The target is a bacterial HopJ type III effector protein: MAQVLLAQLAAGEARFSDVLAFIEAAYTHTPTAFKNGLQHNAATENQGSAKVFSFAQLQGLDQAQTLSLFAEHYASVLATPDATDHQNIRQFMLNGWDGIEFDGTALTAK

The starting antibody Fv, numbered sequentially along each chain: VH: QVQLQESGPGLVKPSETLSLTCTVSGFSDSFYSDHWVRQAPGKGLEWLGVIYDNGSTDYNTPFTSRLTISVDTSKNQFSLKLSSVTAADTAVYYCARIELFWNIHWGQGTLVTVSS VL: EIVLTQSPDFQSVTPKEKVTITCRASQSVDSELHWYQQKPDQSPKLLIKHATELVSGIPSRFSGSGSGTDFTLTINSLEAEDAATYYCQQSYDYPWTFGQGTKLEIK

In silico complex, binder last:
């Protein structure tokens, strides 16, 4: 499932909206709060990140594979190391999976 | 090049089932999703639902009990059935396919009138 | 569900003037916000995807900006052919929703 998406991202053939669509084809999303290092995300915040992290966790992806799912946003973060935007990406770069804690179940298989 | 065309009856009686088919010319060699959107006369656009190439669906909340979207892969078609229609379901119905990079293809739209 | 509110609902505009249409989301949609133009009896036409990306073939007088909850479509020098209704649409979460539309007319 995830391997085709990862290959398309590596080839520059997918965007972040495509990643979200791929996840939504397989899972039902429930807005869910989660902690990511120093970033605290309410259920009304950063739910694109909630989808990506939950999907990657269910698929057993490592840190690098998970970061690639953020597509052009990850590229933007790499190009701007001193910026403070995209904190969920920046925190995950620092802490990996150790910093991730969900308050519930964000994705349920269809 | 992908092209879409809606077909089906333009007039449906109240309480009956509205049934439309979208025929797709061409093929998508990557992930795609197929959507239905409608627009009541003089009103805005309303997303109805989606069917993915794996057959899974999502429906807009008011339609979950009345709407079925299905696919016939052998005919390169996807379909909409909306049961128990009323005058409020009178609209132009559009089908659309979305490929990677938000490459969206719309049908021309077809007016369905619900009237006795 | 995520509600998109456009402003204004209607605007009568002189050719060559700059037009600004706003779209406000009830919660963040990141950059998953798209702008469509619709003329009478036609299908919607995608102008801007992912908040800021101009679609190939769309005139450069159109631009999009914003992220999160506040988005803007700008037409920098309005032409007569731009008289239409404009919609924003989010693809961040289901159900997908559209703004109520902004109708532009030429004075």
């Amino acid at each position: 499932m995830a391997q085709v998406l990862l290959a398309q991202l590596a080839a520059g053939e997918a965007r972040f909206s495509d990643v979200l669509a791929f996840i939504e084809a397989a899972y039902t999303h429930t807005p869910t709060a989660f902690k990511n290092g120093l970033q605290h995300n309410a259920a009304t915040e950063n739910q694109g990140s909630a989808k990506v992290f939950s999907f990657a966790q269910l698929q057993g992806l490592d840190q690098a594979q998970t970061l690639s799912l953020f597509a052009e946003h990850y590229a933007s973060v790499l190009a701007t190391p001193d910026a403070t935007d995209h904190q969920n990406i920046r925190q995950f770069m620092l802490n990996g999976w150790d910093g991730i804690e969900f308050d519930g179940t964000a994705l349920t298989a269809k | 090049q992908v092209q879409l065309q809606e077909s089906g009856p333009g007039l449906v009686k109240p309480s009956e089932t509205l049934s439309l088919t979208c025929t797709v010319s061409g093929f998508s060699d990557s992930f795609y999703s197929d959507h239905w959107v409608r627009q009541a006369p003089g009103k805005g656009l309303e997303w109805l639902g989606v069917i993915y190439d794996n057959g899974s669906t999502d429906y807009n909340t008011p339609f979950t009990s009345r709407l079925t979207i299905s696919v016939d892969t052998s005919k390169n078609q996807f379909s909409l059935k909306l049961s128990s229609v009323t005058a409020a379901d009178t609209a132009v119905y559009y089908c659309a396919r979305i490929e990677l990079f938000w490459n969206i293809h719309w049908g021309q739209g077809t007016l369905v009138t619900v009237s006795s | 569900e995520i509600v998109l509110t456009q402003s204004p609902d209607f605007q009568s505009v002189t050719p060559k003037e700059k037009v600004t249409i706003t779209c406000r989301a009830s919660q963040s949609v990141d950059s998953e916000l798209h702008w469509y133009q619709q003329k009478p009896d036609q299908s919607p036409k995608l102008l801007i995807k992912h908040a800021t990306e101009l679609v190939s073939g769309i005139p450069s007088r159109f631009s999009g900006s914003g992220s999160g909850t506040d988005f803007t479509l700008t037409i920098n020098s309005l032409e007569a052919e731009d008289a239409a209704t404009y919609y924003c649409q989010q693809s961040y979460d289901y159900p997908w929703t559209f703004g109520q539309g902004t109708k532009l007319e030429i004075k």

All structures and binding effects here are computed predictions, not measurements.

## Round 1

Changing heavy-chain Ser56 to Trp and light-chain Asp93 to Tyr gives a variant predicted to bind far worse than the start. Ser56 hydrogen-bonds to the backbone of target Ala25, while Asp93, though close to the like-charged Glu24, hydrogen-bonds to target His29 and salt-bridges Lys51. The aromatic replacements yield no reliable pose, so the cause stays open.

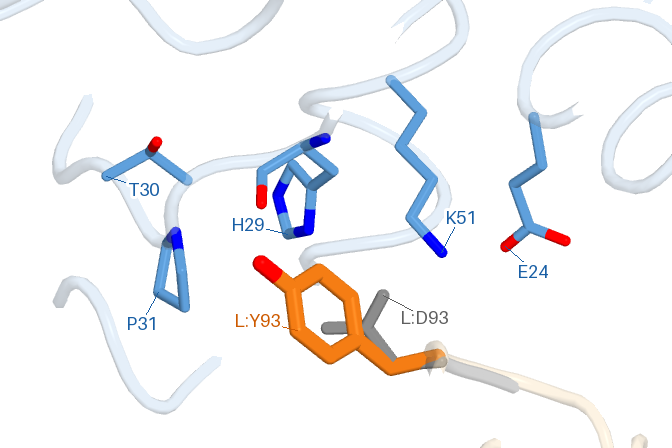
Light-chain Asp93 to Tyr, overlaid on the earlier pose near target Glu24, His29 and Lys51, with the old side chain gray, the new orange and the target blue. Only one of the repeated predictions is pictured each time, with dashes for its possible hydrogen bonds; a bond that most other predictions lack is treated as absent in the text.

## Round 2

Heavy-chain Trp102 to Arg with light-chain Gln27 to Asn is strongly disfavored by the calculation. The original residues only graze target Asp18 and Thr44, respectively, and the variant cannot be placed with confidence. Such marginal contacts do not explain the drop.

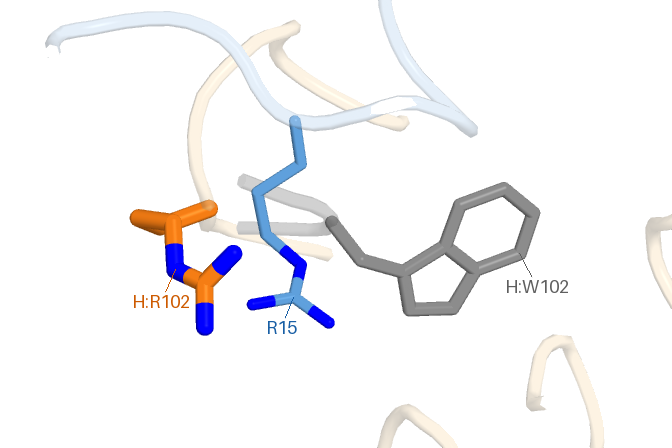
Heavy-chain Trp102 to Arg, beside target Arg15.

## Round 3

Light-chain Tyr92 to Trp plus Asp93 to Tyr is inferior to the start by the score. Tyr92 lies against target Gln47 and Gly48 and hydrogen-bonds to their backbone. Disturbing this fit and the Asp93 salt bridge may be costly, though the new pose is too uncertain to tell.

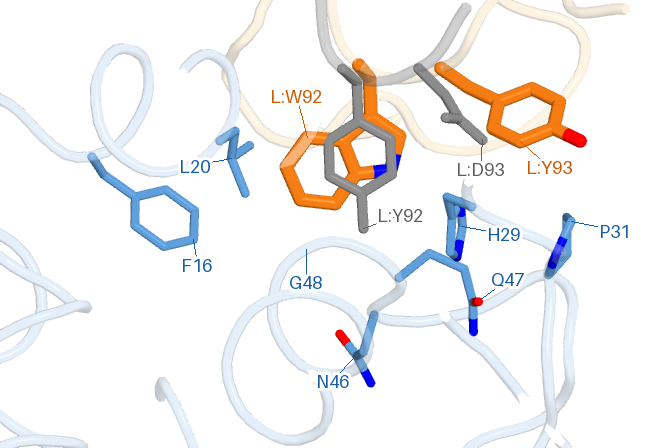
Light-chain Tyr92 to Trp and Asp93 to Tyr, near target His29, Gln47 and Gly48.

## Round 4

With heavy-chain Tyr52 to Val and Phe101 to Leu, the Fv is predicted to bind worse. Leu101 preserves the packing on target Glu13, Ala14 and Arg15 and the backbone hydrogen bond to Asp18. Val52 keeps target Ala25 but no longer reaches Glu24, and heavy-chain Asn54 loses its hydrogen bond to Ala25. Shortening residue 52 looks the likelier cause, but it is not tested alone.

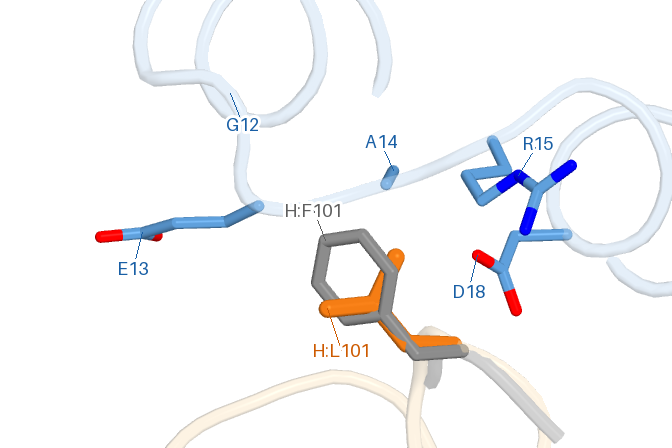
Heavy-chain Phe101 to Leu, against target Glu13, Ala14, Arg15 and Asp18.

## Round 5

Light-chain Asp30 to Met is predicted to bind far better, and this variant becomes the working design. Asp30, in CDR-L1, has no stable partner, whereas Met packs against target Phe16 and His73. A nonpolar side chain probably suits these rings better than a short carboxylate that prefers water. Nearby, light-chain Glu32 picks up target Phe16, although it also comes close to the negative Glu72.

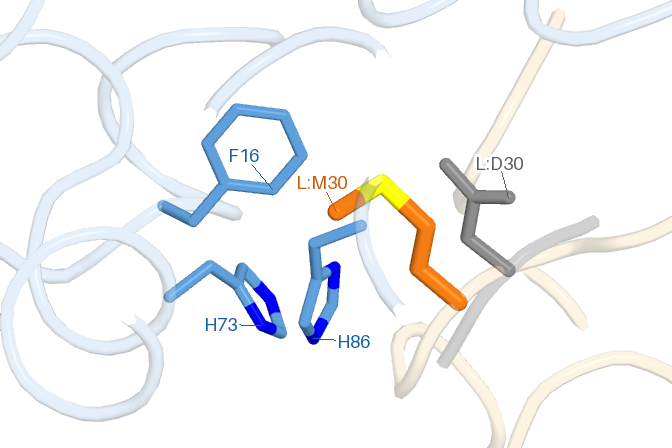
Light-chain Asp30 to Met, with target Phe16, His73 and His86.

## Round 6

The calculation strongly disfavors heavy-chain Ser56 to Ile. This CDR-H2 residue trades its hydrogen bond to the target Ala25 backbone for packing on Lys110, and light-chain contacts with target Leu20 and Gln47 disappear. The lost bond may contribute, but so may an awkward fit of isoleucine, which branches right beside the backbone.

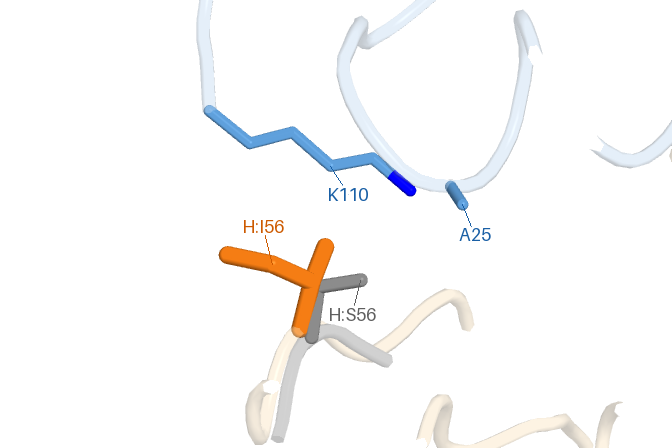
Heavy-chain Ser56 to Ile, near target Ala25 and Lys110.

## Round 7

Heavy-chain Phe101 to Lys with light-chain Glu32 to Asn is far inferior by the score. Phe101 covers the target loop from Glu13 to Arg15, and Glu32 rests on target Phe16, Ser17 and Leu20. Neither replacement holds a lasting contact, and the pose shifts. Lysine may be repelled by Arg15, but the two effects cannot be separated.

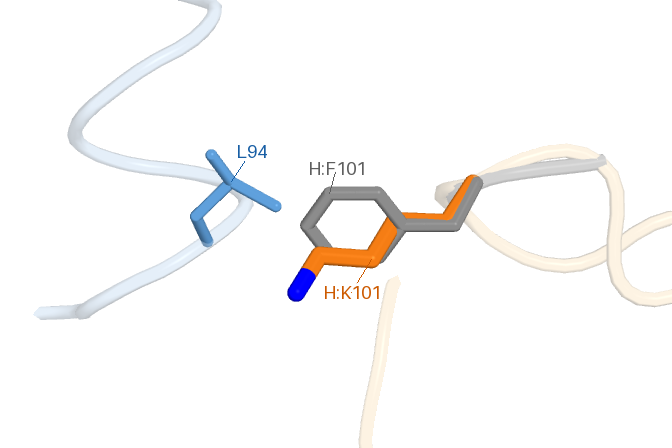
Heavy-chain Phe101 to Lys near target Leu94, with the old binder overlaid on the new pose.

## Round 8

Heavy-chain Asn54 to Val leaves predicted binding about the same. In the working design Asn54 only brushes target Ala25, and Val does likewise, which suggests a peripheral position. Asn stays.

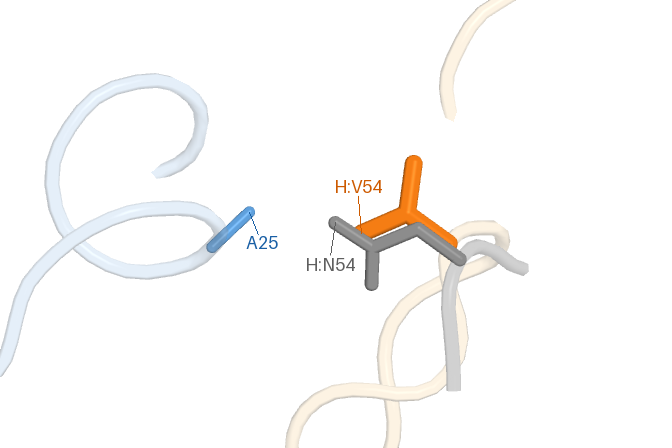
Heavy-chain Asn54 to Val, beside target Ala25.

## Round 9

Heavy-chain Tyr52 to Trp with light-chain Gln27 to Thr is roughly level by the score and is not kept. Trp retains target Glu24 and Ala25 and adds Ala21, but heavy-chain Thr57 loses a backbone hydrogen bond to target Lys110, perhaps cancelling the gain. Residue 27 skims target Thr44 and Glu45 either way.

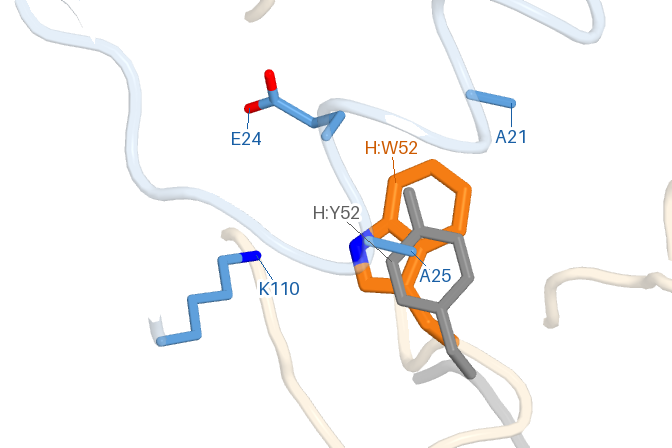
Heavy-chain Tyr52 to Trp, with target Ala21, Glu24, Ala25 and Lys110.

## Round 10

Light-chain Met30 to Trp and Tyr94 to Leu are together favored by the calculation, and both enter the working design. Trp30 keeps target Phe16 and His73 and extends to Phe70 and His86, while Leu94 packs on target Glu24 as Tyr did. The broad indole plausibly fills this aromatic patch well enough to outweigh lost light-chain contacts with target Leu20, Gln47 and His29, though Leu94 may share the credit.

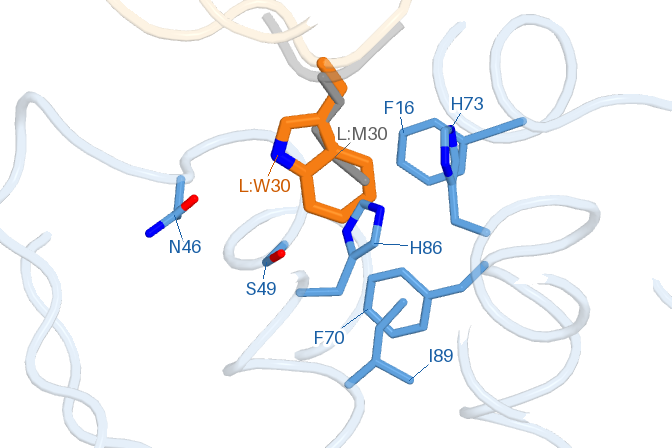
Light-chain Met30 to Trp, among target Phe16, Phe70, His73 and His86.

## Round 11

Combining heavy-chain Phe31 to Ile with light-chain Leu94 to Val gives an Fv predicted to bind far worse. Phe31, in CDR-H1, lies across the target helix at Ala21, Phe22 and Ala25, and Ile fails to hold that surface. Val94 still meets target Glu24, so suspicion falls on the missing ring, for which the small alanines probably leave room. Regaining the light-chain contacts lost in round 10 does not compensate.

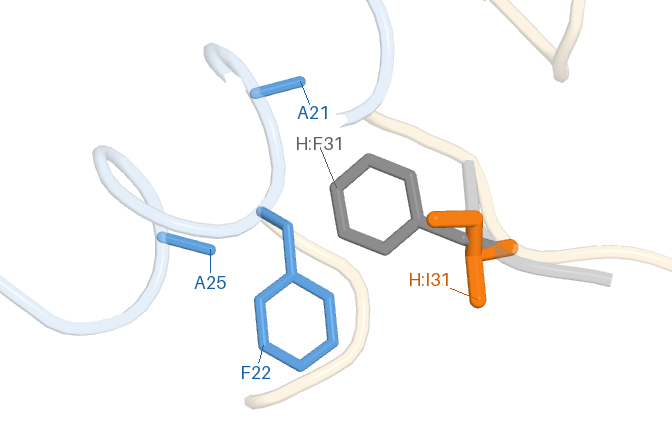
Heavy-chain Phe31 to Ile, by target Ala21, Phe22 and Ala25.

## Round 12

Light-chain Trp30 to Phe plus Glu53 to Leu is inferior by the score. The smaller ring keeps target Phe16, His73 and His86 but misses Phe70. In CDR-L2, neutral Leu53 cannot replace the salt bridge to target Arg15. Either loss could account for the result.

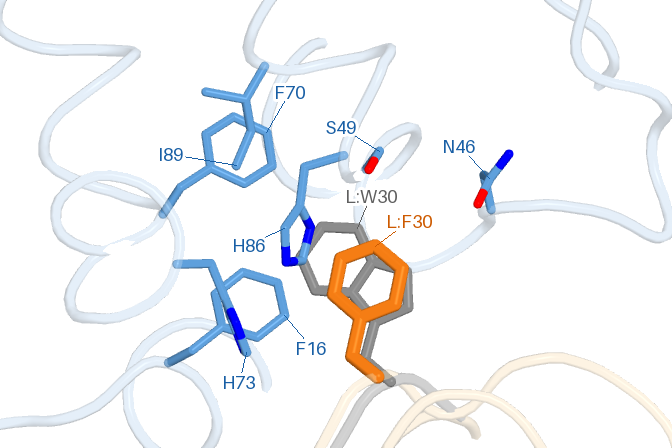
Light-chain Trp30 to Phe, among target Phe16, Phe70, His73 and His86.

## Round 13

Heavy-chain Tyr52 to His with light-chain Glu32 to Asn is disfavored by the calculation. His52 keeps target Ala25 but loses Glu24, just as Val did. Asn32 only grazes target Phe16 and Ser17, where Glu packs. Both replacements may simply be too short.

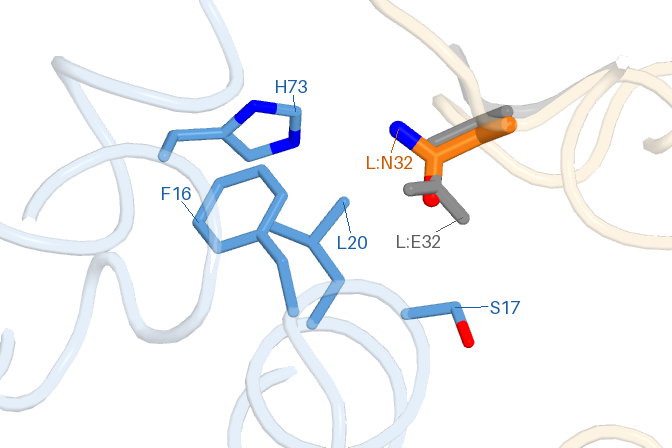
Light-chain Glu32 to Asn, near target Phe16, Ser17 and Leu20.

## Round 14

Heavy-chain Leu100 to Glu is predicted to bind far worse. Leu100, in CDR-H3, rests on target Asp18, so the substitution would put two negative charges together. That repulsion may be why the Fv adopts a different pose, with Glu100 against target Asn46 and hydrogen-bonded to the backbone of Gly48 and Ser49.

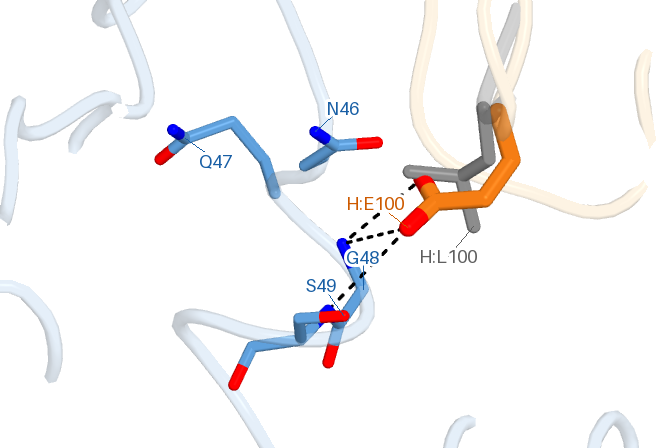
Heavy-chain Leu100 to Glu near target Asn46, Gly48 and Ser49, with the old binder overlaid on the new pose.

## Round 15

Light-chain Glu32 to Ala is inferior to the working design by the score. Ala removes the like charge near target Glu72, but gives up Phe16 and scarcely reaches Ser17. Light-chain Ser31 gains hydrogen bonds to target Glu72 and His73 without making up the difference. Glutamate's packing seems to be worth more than its charge costs.

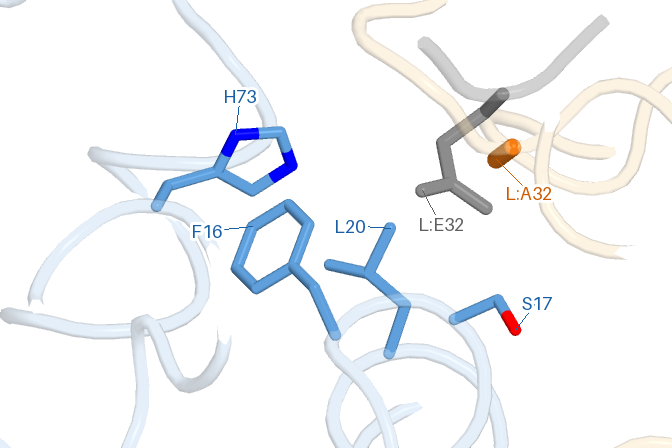
Light-chain Glu32 to Ala, with target Phe16, Ser17, Leu20 and His73.

## Round 16

With heavy-chain Ser56 to Leu and Phe101 to Ile, the Fv is predicted to bind better, and both substitutions are kept. Leu56 exchanges the hydrogen bond to target Ala25 for packing on Lys110. Ile101 maintains the contacts with target Glu13, Ala14, Arg15 and Asp18, and light-chain Glu32 regains target Leu20.

Ile56 makes the same exchange in round 6 and fares far worse, so these contacts alone do not explain the gain. Leucine's shape, the change at 101 or the different light-chain background could each matter.

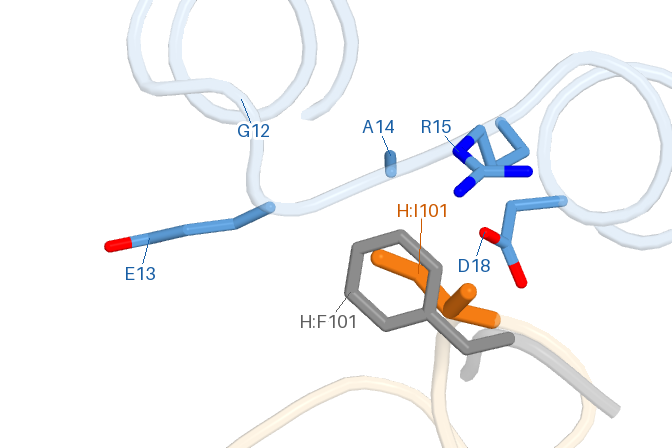
Heavy-chain Phe101 to Ile, against target Glu13, Ala14, Arg15 and Asp18.

## What the predictions favor

The best design comes from round 16 and is predicted to bind far better than the start, with a confidently modeled interface. It carries heavy-chain Leu56 and Ile101 and light-chain Trp30 and Leu94: VH: QVQLQESGPGLVKPSETLSLTCTVSGFSDSFYSDHWVRQAPGKGLEWLGVIYDNGLTDYNTPFTSRLTISVDTSKNQFSLKLSSVTAADTAVYYCARIELIWNIHWGQGTLVTVSS VL: EIVLTQSPDFQSVTPKEKVTITCRASQSVWSELHWYQQKPDQSPKLLIKHATELVSGIPSRFSGSGSGTDFTLTINSLEAEDAATYYCQQSYDLPWTFGQGTKLEIK

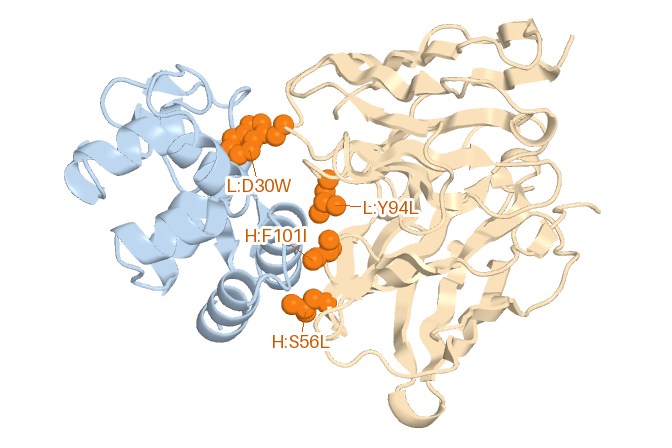
The final complex, with the target pale blue, the binder pale orange and side chains that differ from the start as orange spheres.

On the light chain, the predictions favor a large hydrophobic residue at 30, with Trp covering target Phe16, Phe70, His73 and His86. They also favor keeping the reach of Glu32. The best design retains Tyr92 against target Gly48, and the acids Glu53 and Asp93 opposite target Arg15 and Lys51, though these three are changed only in paired substitutions.

On the heavy chain, the favored designs place Phe31 and a large aromatic at 52 on the target helix around Ala25. Leu100 sits on target Asp18, a hydrophobic residue at 101 covers Glu13 to Arg15, and Leu56, Thr57 and Asp58 engage target Lys110 through packing, a backbone hydrogen bond and a salt bridge.

The calculations argue against Glu at heavy-chain 100, Ile at heavy-chain 56 and shortening light-chain 32. With the weaker evidence of paired substitutions, they also disfavor positive charges at heavy-chain 101 and 102 and smaller side chains at heavy-chain 31 and 52.